The target was gamma-hexachlorocyclohexane dehydrochlorinase from Actinomycetes: MTDSTELSRRIDELDSRAAILELGARYCLGIDRRDPSVFLSIWHEEAEYVVGRKNGRFKGLAELASALDFVANSYVSTHHWTTNHIIEFDSPDLARTVSDSFAICVTAEGSPCLVAATYDDECKRRDGQWKLHERVVSRWFISEPMDLALITPPPVRAQGH

The starting design was a minibinder of 63 residues: SRYFGDIPLDKAGADLLERLIDKDEISVADAYAVIQALRKYGPPSLAKRIDALLKKLARAYGV

A model of the two together, with the target as the first chain:
């Protein structure tokens, strides 16, 4: 009985860690492929996405959808990497995470910019599903446009003219 | 003239929006909605100004 209960607890934690890590991957996929169904699936209905200054807050699924549209209209393409995840459970259904991101963001003029950030997340499990409740993005920098040749052109999204 | 909330969809509205972004007195979601409204309903002569406002907003609050 005790061994079975302990094993179930350890499996639940391992599954939870894997699910939480995948939220970061789906964030990148949803943004980079301009896929609102993937992007919105990772957030709780009331979740908040906070970037930069105090007014850089998107709250709830409608505003989160506008955040994706905002990225798509700001850059013709993006490609994000996220790494260095540290996950701390406050309870079986509540976790805080810290991770980093690095992205190539291509301007309307076709020049790539580098973007680097740290993510501070709160994740909650409801009805067996882990989702983001809050993501706070602390950006290190956004570079000036670079003179780099892109070997494989990013997926084209028509915008800006 | 057309409006989005209290912001006219013309040059004066673009000037007001820029000041609100610079002073951090408008949410990113609202600022973006105004930019979209200016793009859709504003004079075509503002196209470059609107693109500059979007770039400013993206650098302040973007990914």
């Amino acid at each position: 009985m005790t061994d079975s209960t302990e094993l179930s607890r350890r499996i639940d934690e391992l599954d939870s860690r894997a699910a939480i890590l995948e939220l970061g991957a789906r964030y990148c996929l949803g943004i980079d492929r301009r896929d609102p169904s993937v992007f919105l699936s990772i957030w709780h209905e009331e979740a908040e996405y906070v970037v930069g200054r105090k007014n850089g807050r998107f709250k709830g699924l409608a505003e989160l959808a506008s955040a994706l549209d905002f990225v798509a209209n700001s850059y013709v393409s993006t490609h994000h990497w996220t790494t260095n995840h540290i996950i701390e459970f406050d309870s079986p259904d509540l976790a805080r995470t810290v991770s980093d991101s690095f992205a190539i963001c291509v301007t309307a003029e076709g020049s790539p910019c580098l973007v680097a950030a740290t993510y501070d997340d709160e994740c909650k499990r409801r009805d067996g599903q882990w989702k983001l409740h809050e993501r706070v993005v602390s950006r290190w920098f956004i570079s000036e446009p670079m003179d780099l040749a892109l070997i494989t052109p990013p997926p084209v999204r028509a915008q800006g003219h | 003239s057309r409006y989005f909330g209290d912001i006219p969809l013309d040059k004066a509205g673009a000037d007001l929006l820029e000041r609100l972004i610079d002073k951090d007195e408008i949410s990113v979601a609202d600022a973006y909605a105004v930019i979209q409204a200016l793009r859709k309903y504003g004079p075509p002569s503002l196209a470059k100004r609107i693109d500059a406002l979007l770039k400013k907003l993206a650098r302040a609050y973007g990914v």

The site combined a target loop, V51 to G56, with the strand residues R57 and F58 and a helical surface bearing E63, D69, F70 and N73. The target's E109, V137 and R139 also lay within the site. At the start, the binder met the loop with D24, V28 and Y61, and surrounded target F70 with side chains from its second and third helices.

Every structure here, like every gain, loss or lack of change, was estimated by computation and not measured. Each round mutated the best design so far, which we will call the template.

## Round 1: G62S

G62S, in the binder's C-terminal tail, was predicted to be beneficial. The glycine had only grazed target V51 and R139, whereas serine formed a hydrogen bond to R139. Binder D24 also gained a hydrogen bond to the backbone of target N55. A small polar residue, less flexible than glycine, may have helped settle the tail. This variant became the template.

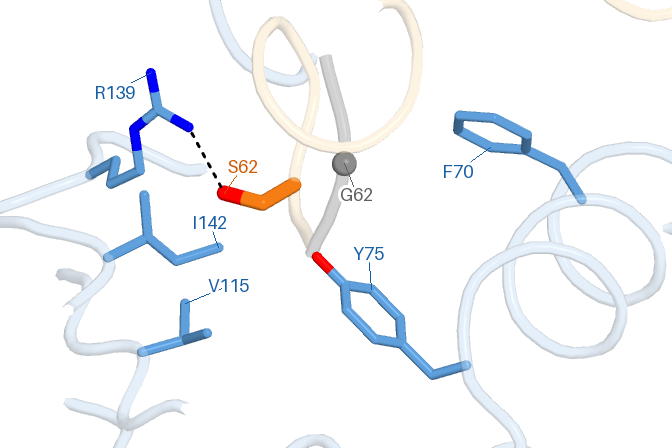
G62S near target F70, Y75 and R139, with the old side chain in gray, the new one in orange and target residues in blue. Each close-up shows one of several predicted models, with close polar atoms joined by dashes; some don't hold up in repeat predictions, and the text doesn't count them.

## Round 2: R39E+L57F+A58G

The predicted effect of R39E+L57F+A58G was strongly negative. In the template, L57 and A58 of the third helix rested against target F70, while R39 of the second helix just reached target N73. The variant could not be placed reliably on the target. Phenylalanine may have crowded F70, and glycine may have removed packing and weakened the helix, but the mutations were not tested separately.

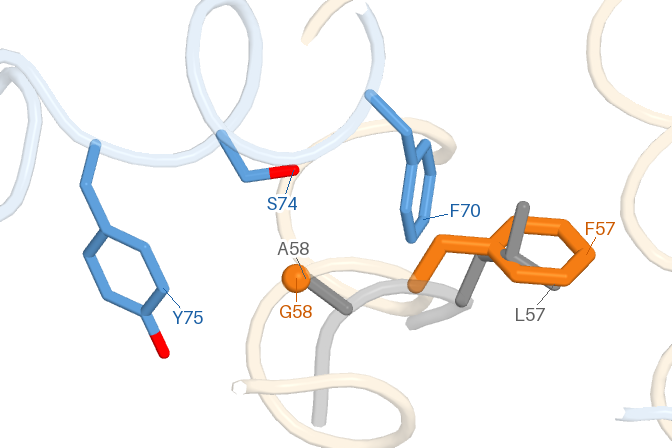
L57F and A58G beside target F70, S74 and Y75.

## Round 3: I26V

I26V, in the loop before the binder's second helix, was predicted to be neutral. Both side chains made only glancing contact with target N55, so trimming a methyl group changed little, although binder D24 lost its hydrogen bond to that residue's backbone. The template kept I26.

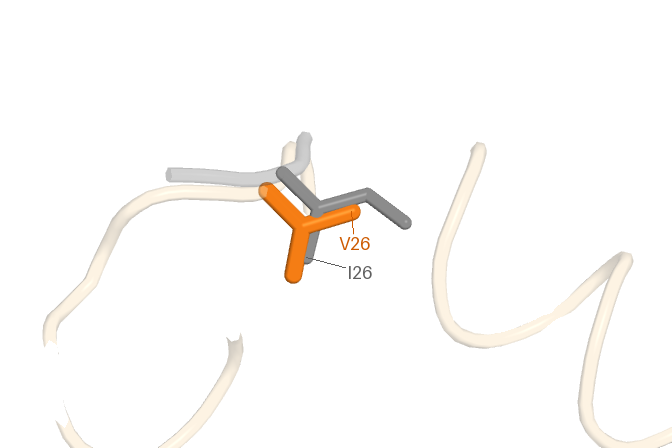
I26V, with no target residue close enough to be drawn.

## Round 4: I21Y+Y61H+S62E

I21Y+Y61H+S62E was computed to be unfavorable. Position 21, in the binder's first helix, traded a backbone hydrogen bond to target R53 for packing against N55. In the tail, histidine lost the tyrosine's hydrogen bond to target R53 and found the backbone of V51 instead. Glutamate gave up the serine's bond to target R139 and lay against V115 and I142, hydrophobic neighbors that are generally poor company for a charge.

Binder D24 also lost part of its hold on the target loop, and binder D30 came near the like charge of target E63. Any of these changes could have contributed.

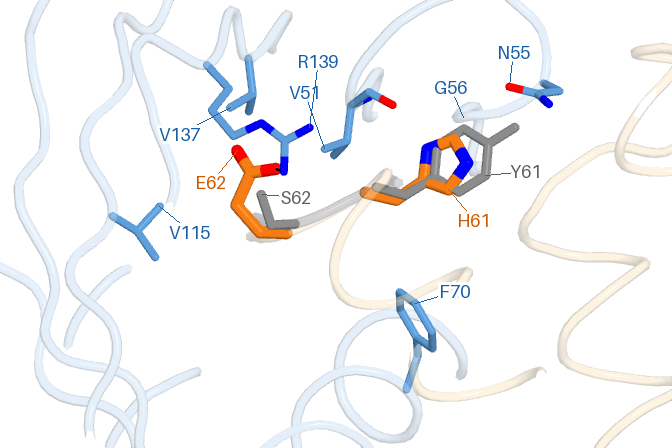
Y61H and S62E among target V51, N55, F70, V115 and R139.

## Round 5: D24P

D24P was predicted to be severely damaging. From its place in the binder loop, the aspartate had packed against target R53 and N55 and hydrogen-bonded to N55 and to the backbone of K54 and N55. Proline retained only a bond from its own backbone to N55, and binder A58 lost its packing on target F70. Proline has neither a carboxylate nor a backbone NH and restricts a loop's shape, which probably explains why it could not sustain this network.

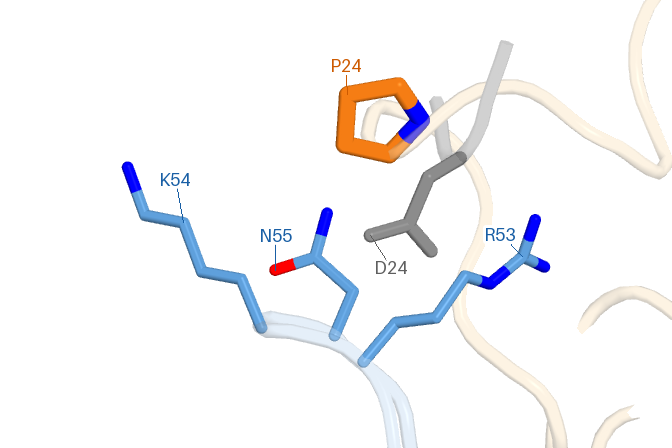
D24P facing target R53, K54 and N55.

## Round 6: D22E+D24Y+A60D

D22E+D24Y+A60D was predicted to be highly deleterious. Binder D22 and A60, in the first and third helices, had been at the fringe of the interface near target R53, while D24 was closely engaged. No dependable bound arrangement emerged. Replacing that compact aspartate with a bulky ring was a plausible cause, though the other mutations may have shared the blame.

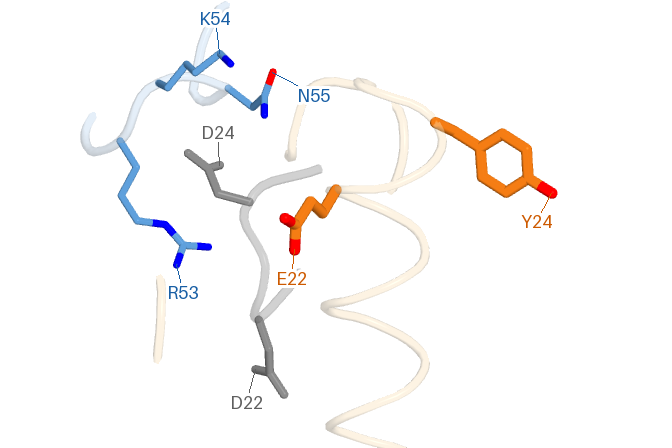
D22E and D24Y near target R53, K54 and N55, with the variant laid onto the template's pose.

## Round 7: A29I+Y32V+L54Q

A29I+Y32V+L54Q was predicted to be tolerated, with no net gain. In the second helix, isoleucine kept the alanine's packing on target F58 and E63. Valine still touched target F70 but lost the tyrosine's hydrogen bonds to D69 and N73. In the third helix, glutamine only skimmed the surface that leucine had covered.

Binder D24 and Q36 lost hydrogen bonds too. New packing may have compensated, as binder A58 met target S74 and binder Y61 and S62 met target F70. The template stayed as it was.

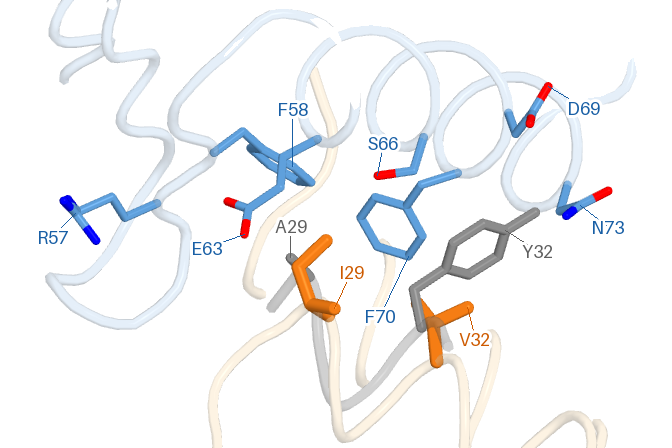
A29I and Y32V alongside target F58, E63, D69, F70 and N73.

## Round 8: D24T+Q36H+L54M

For D24T+Q36H+L54M, the predicted effect was sharply negative. These mutations altered the binder's link to the target loop, its hydrogen bond from Q36 to target D69, and its packing on target F70, N73 and S74. The modelled complex was too uncertain to show new contacts. Threonine, branched and uncharged, may have been a poor substitute for aspartate, but its effect was not isolated.

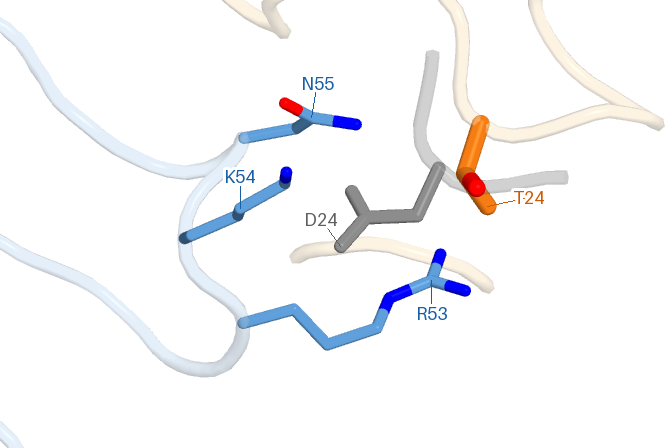
D24T next to target R53, K54 and N55.

## Round 9: Y32V

Y32V on its own was computed to be very unfavorable. The tyrosine had lain across target D69, F70 and N73, and with valine the binder found no convincing placement. Valine offers much less surface and is less suited to a helix. Yet the same mutation had been tolerated in round 7, which suggests that A29I, L54Q or both offset its cost. The contacts did not establish how.

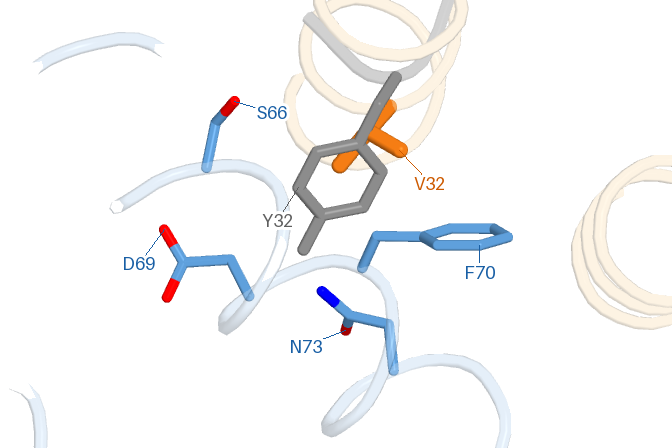
Y32V opposite target S66, D69, F70 and N73.

## Round 10: V28I

V28I, early in the second helix, was predicted to be deleterious. Isoleucine preserved the main-chain hydrogen bond with target N55 and the packing on G56, F58 and F70, and it also reached R57. However, binder A58 lost its packing against target F70. The extra methyl group may have nudged the helices out of a snug fit.

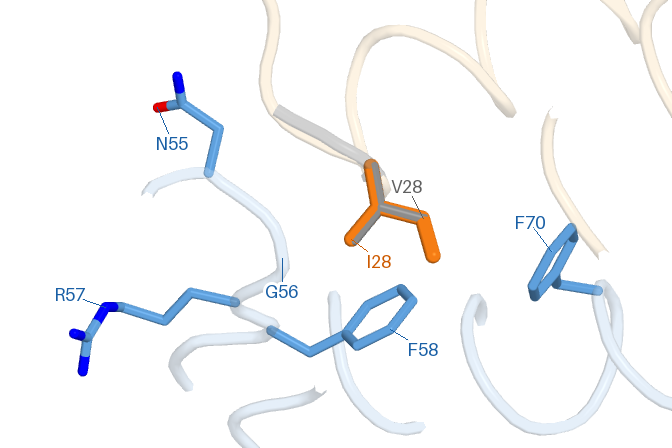
V28I against target N55, G56, R57, F58 and F70.

## Round 11: Y32N+A60F+S62G

Y32N+A60F+S62G was predicted to be strongly damaging. Asparagine touched target F70 but, although polar, reproduced none of the tyrosine's hydrogen bonds to D69 and N73. Returning to glycine removed the serine's bond to target R139, and binder D24, A29 and Q36 also lost contacts. Phenylalanine packed on target R53 and its backbone bonded to R139, but these gains apparently fell well short of the losses.

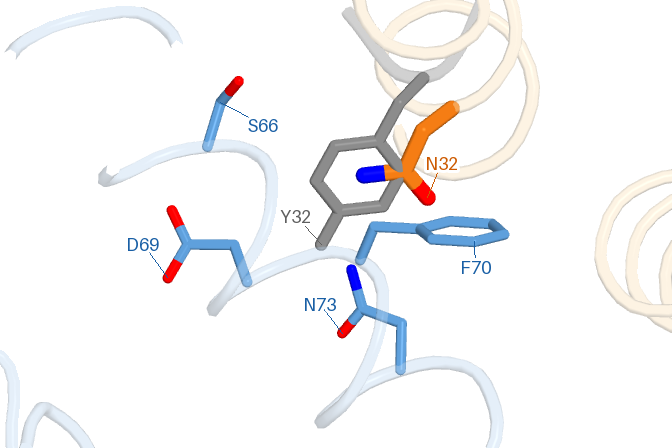
Y32N near target S66, D69, F70 and N73.

## Round 12: A60K

A60K, at the end of the third helix, was predicted to be advantageous. Alanine had only brushed target G52, R53 and R139, whereas lysine hydrogen-bonded to R139 through its backbone. Binder Y61 and S62 settled against target F70. The backbone of binder D24 gained a bond to target K54, while I21 and D24 gave up other contacts with that loop.

The lysine formed no salt bridge with the target, so the benefit may have come from reseating the helix end and tail. A60K joined G62S in the template.

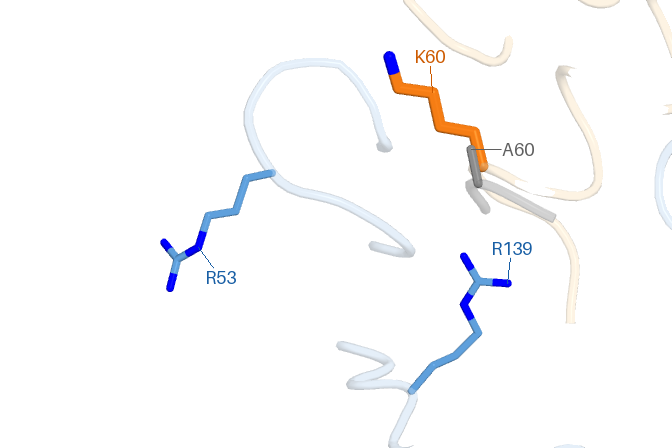
A60K with target R53 and R139.

## Round 13: S27T

S27T, just before the second helix, was predicted to be neutral. Serine and threonine alike scarcely reached target N55. In the tail, binder V63 gained packing on target V51 and V71, while Y61 and S62 left target F70 and S62 lost a backbone bond to target R139. These shifts seemed to cancel, and the mutation was not kept.

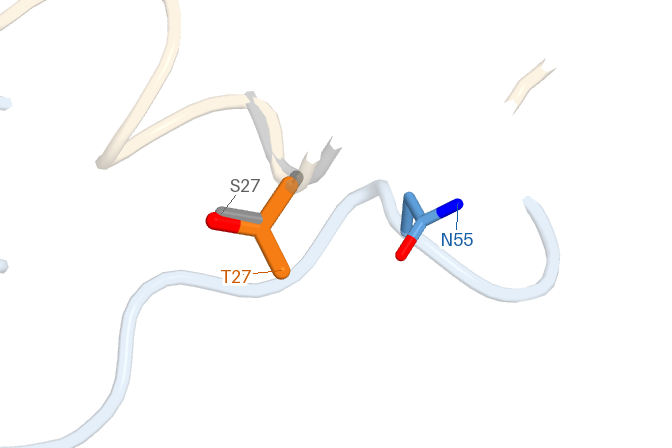
S27T beside target N55.

## Round 14: Y3F+S27T+Y41H

Y3F+S27T+Y41H was computed to make no appreciable difference. Binder positions 3 and 41, in the N-terminal loop and second helix, had no lasting target contact before or after, and position 27 stayed at the margin of target N55. The backbone of binder D24 lost its bond to target K54 without evident cost. The template was unchanged.

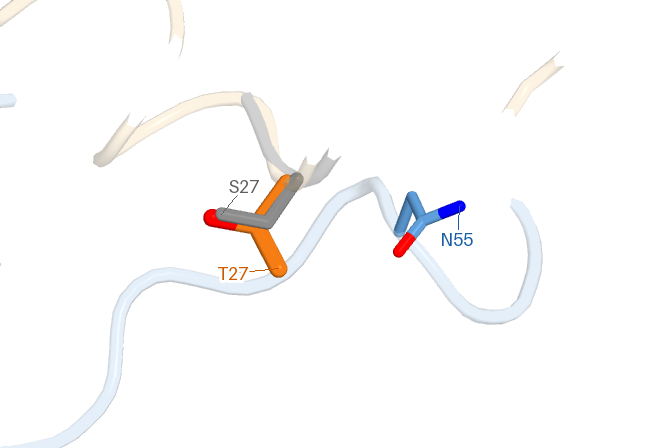
The S27T mutation of this variant, near target N55.

## Round 15: D24N+A29N+Q36Y

D24N+A29N+Q36Y was computed to be highly unfavorable. No reliable complex was obtained, leaving only the old contacts to reason from. D24N removed a negative charge beside the target's basic loop, A29N put a polar group where alanine had packed on target F58 and E63, and Q36Y replaced a hydrogen-bond partner of target D69 with a large ring. Their contributions could not be separated.

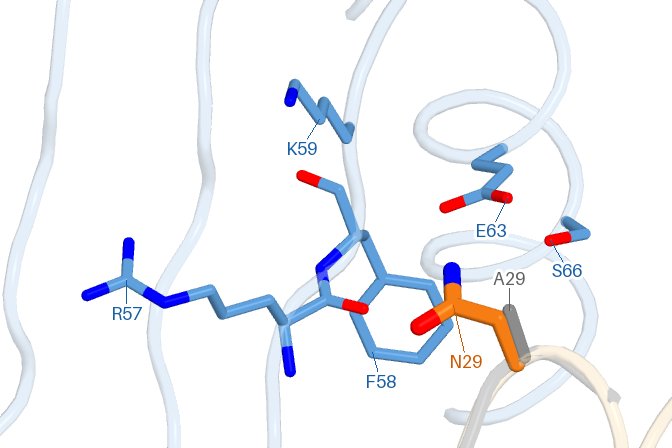
A29N near target F58, E63 and S66, with the variant laid onto the template's pose.

## Round 16: Y32F

Y32F was predicted to be tolerated. Phenylalanine lost the tyrosine's hydrogen bonds but packed against target D69, F70 and N73. Binder R39 picked up a bond to target N73, binder Q36 lost its bond to target D69, and the tail's packing shifted. Set beside Y32V alone, this suggested that the ring mattered more than the hydroxyl. With no gain, the template retained Y32.

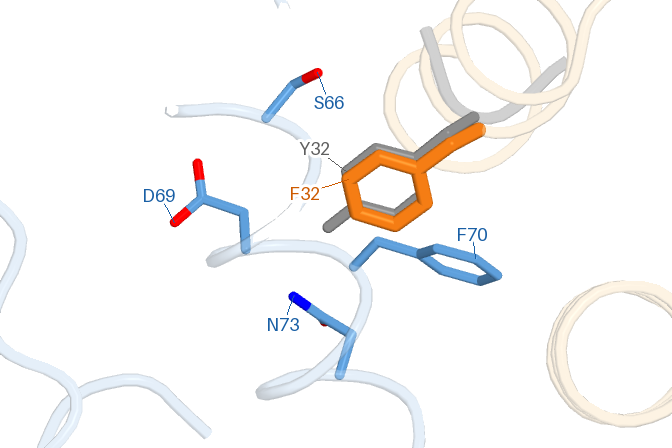
Y32F against target S66, D69, F70 and N73.

## Round 17: R2K+D6N+A12P

The predicted effect of R2K+D6N+A12P was positive. None of these binder positions, in the N-terminal loop and first helix, had a persistent target contact before or after. At the other end of the chain, binder S62 gained a main-chain hydrogen bond with target V51 and packed on V51 and V137. It lost its backbone bond to target R139 and, along with binder Y61, its packing on target F70. An indirect effect on the fold was possible, but the contacts did not explain it or single out a mutation. All three were carried forward.

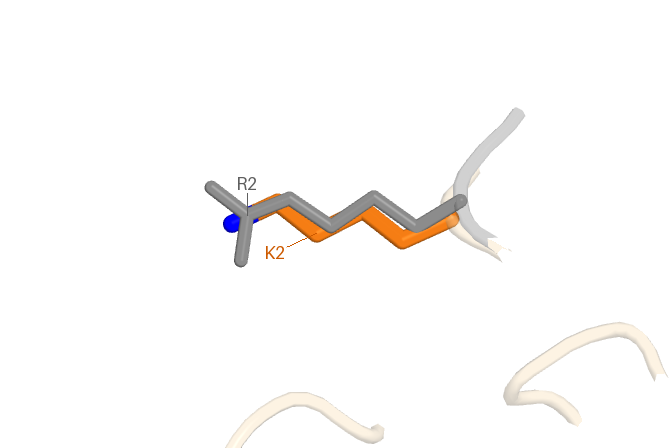
R2K, with no target residue near enough to be drawn.

## The resulting design

The best design carried R2K+D6N+A12P+A60K+G62S: SKYFGNIPLDKPGADLLERLIDKDEISVADAYAVIQALRKYGPPSLAKRIDALLKKLARKYSV

Together, these mutations were predicted to be highly advantageous relative to the start, and the interface was modelled with confidence.

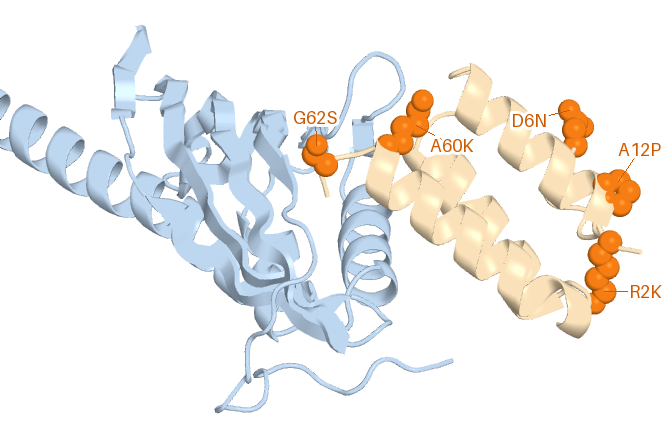
The whole final complex, with the target in pale blue, the binder in pale orange and side chains that differ from the start as orange spheres.

## What the predictions favored

At the target's K54 and N55, the predictions favored a compact hydrogen-bonding aspartate at binder position 24. Every variant that replaced it fared far worse, although only proline was tested alone. Binder position 28 supplied a main-chain bond to target N55 and hydrophobic packing on G56 to F58, with valine preferred to the larger isoleucine.

Around target F70, they favored an aromatic ring at binder position 32, either tyrosine or phenylalanine, accompanied by the nonpolar L54, L57 and A58. Shrinking that ring was tolerated only alongside A29I+L54Q. The best design also kept binder A29 against target F58 and a salt bridge from binder K55 to target E109.

Near target V51 and R139, the predictions favored lysine at binder position 60 and a small polar serine at 62, with Y61 packed along the target loop. They argued against proline at 24, extra bulk at 28 and an uncompensated small residue at 32. Less certainly, since the evidence came from combined mutations, they also argued against acidic residues at binder positions 60 and 62 and against reshaping the L57 and A58 pair that rested on target F70.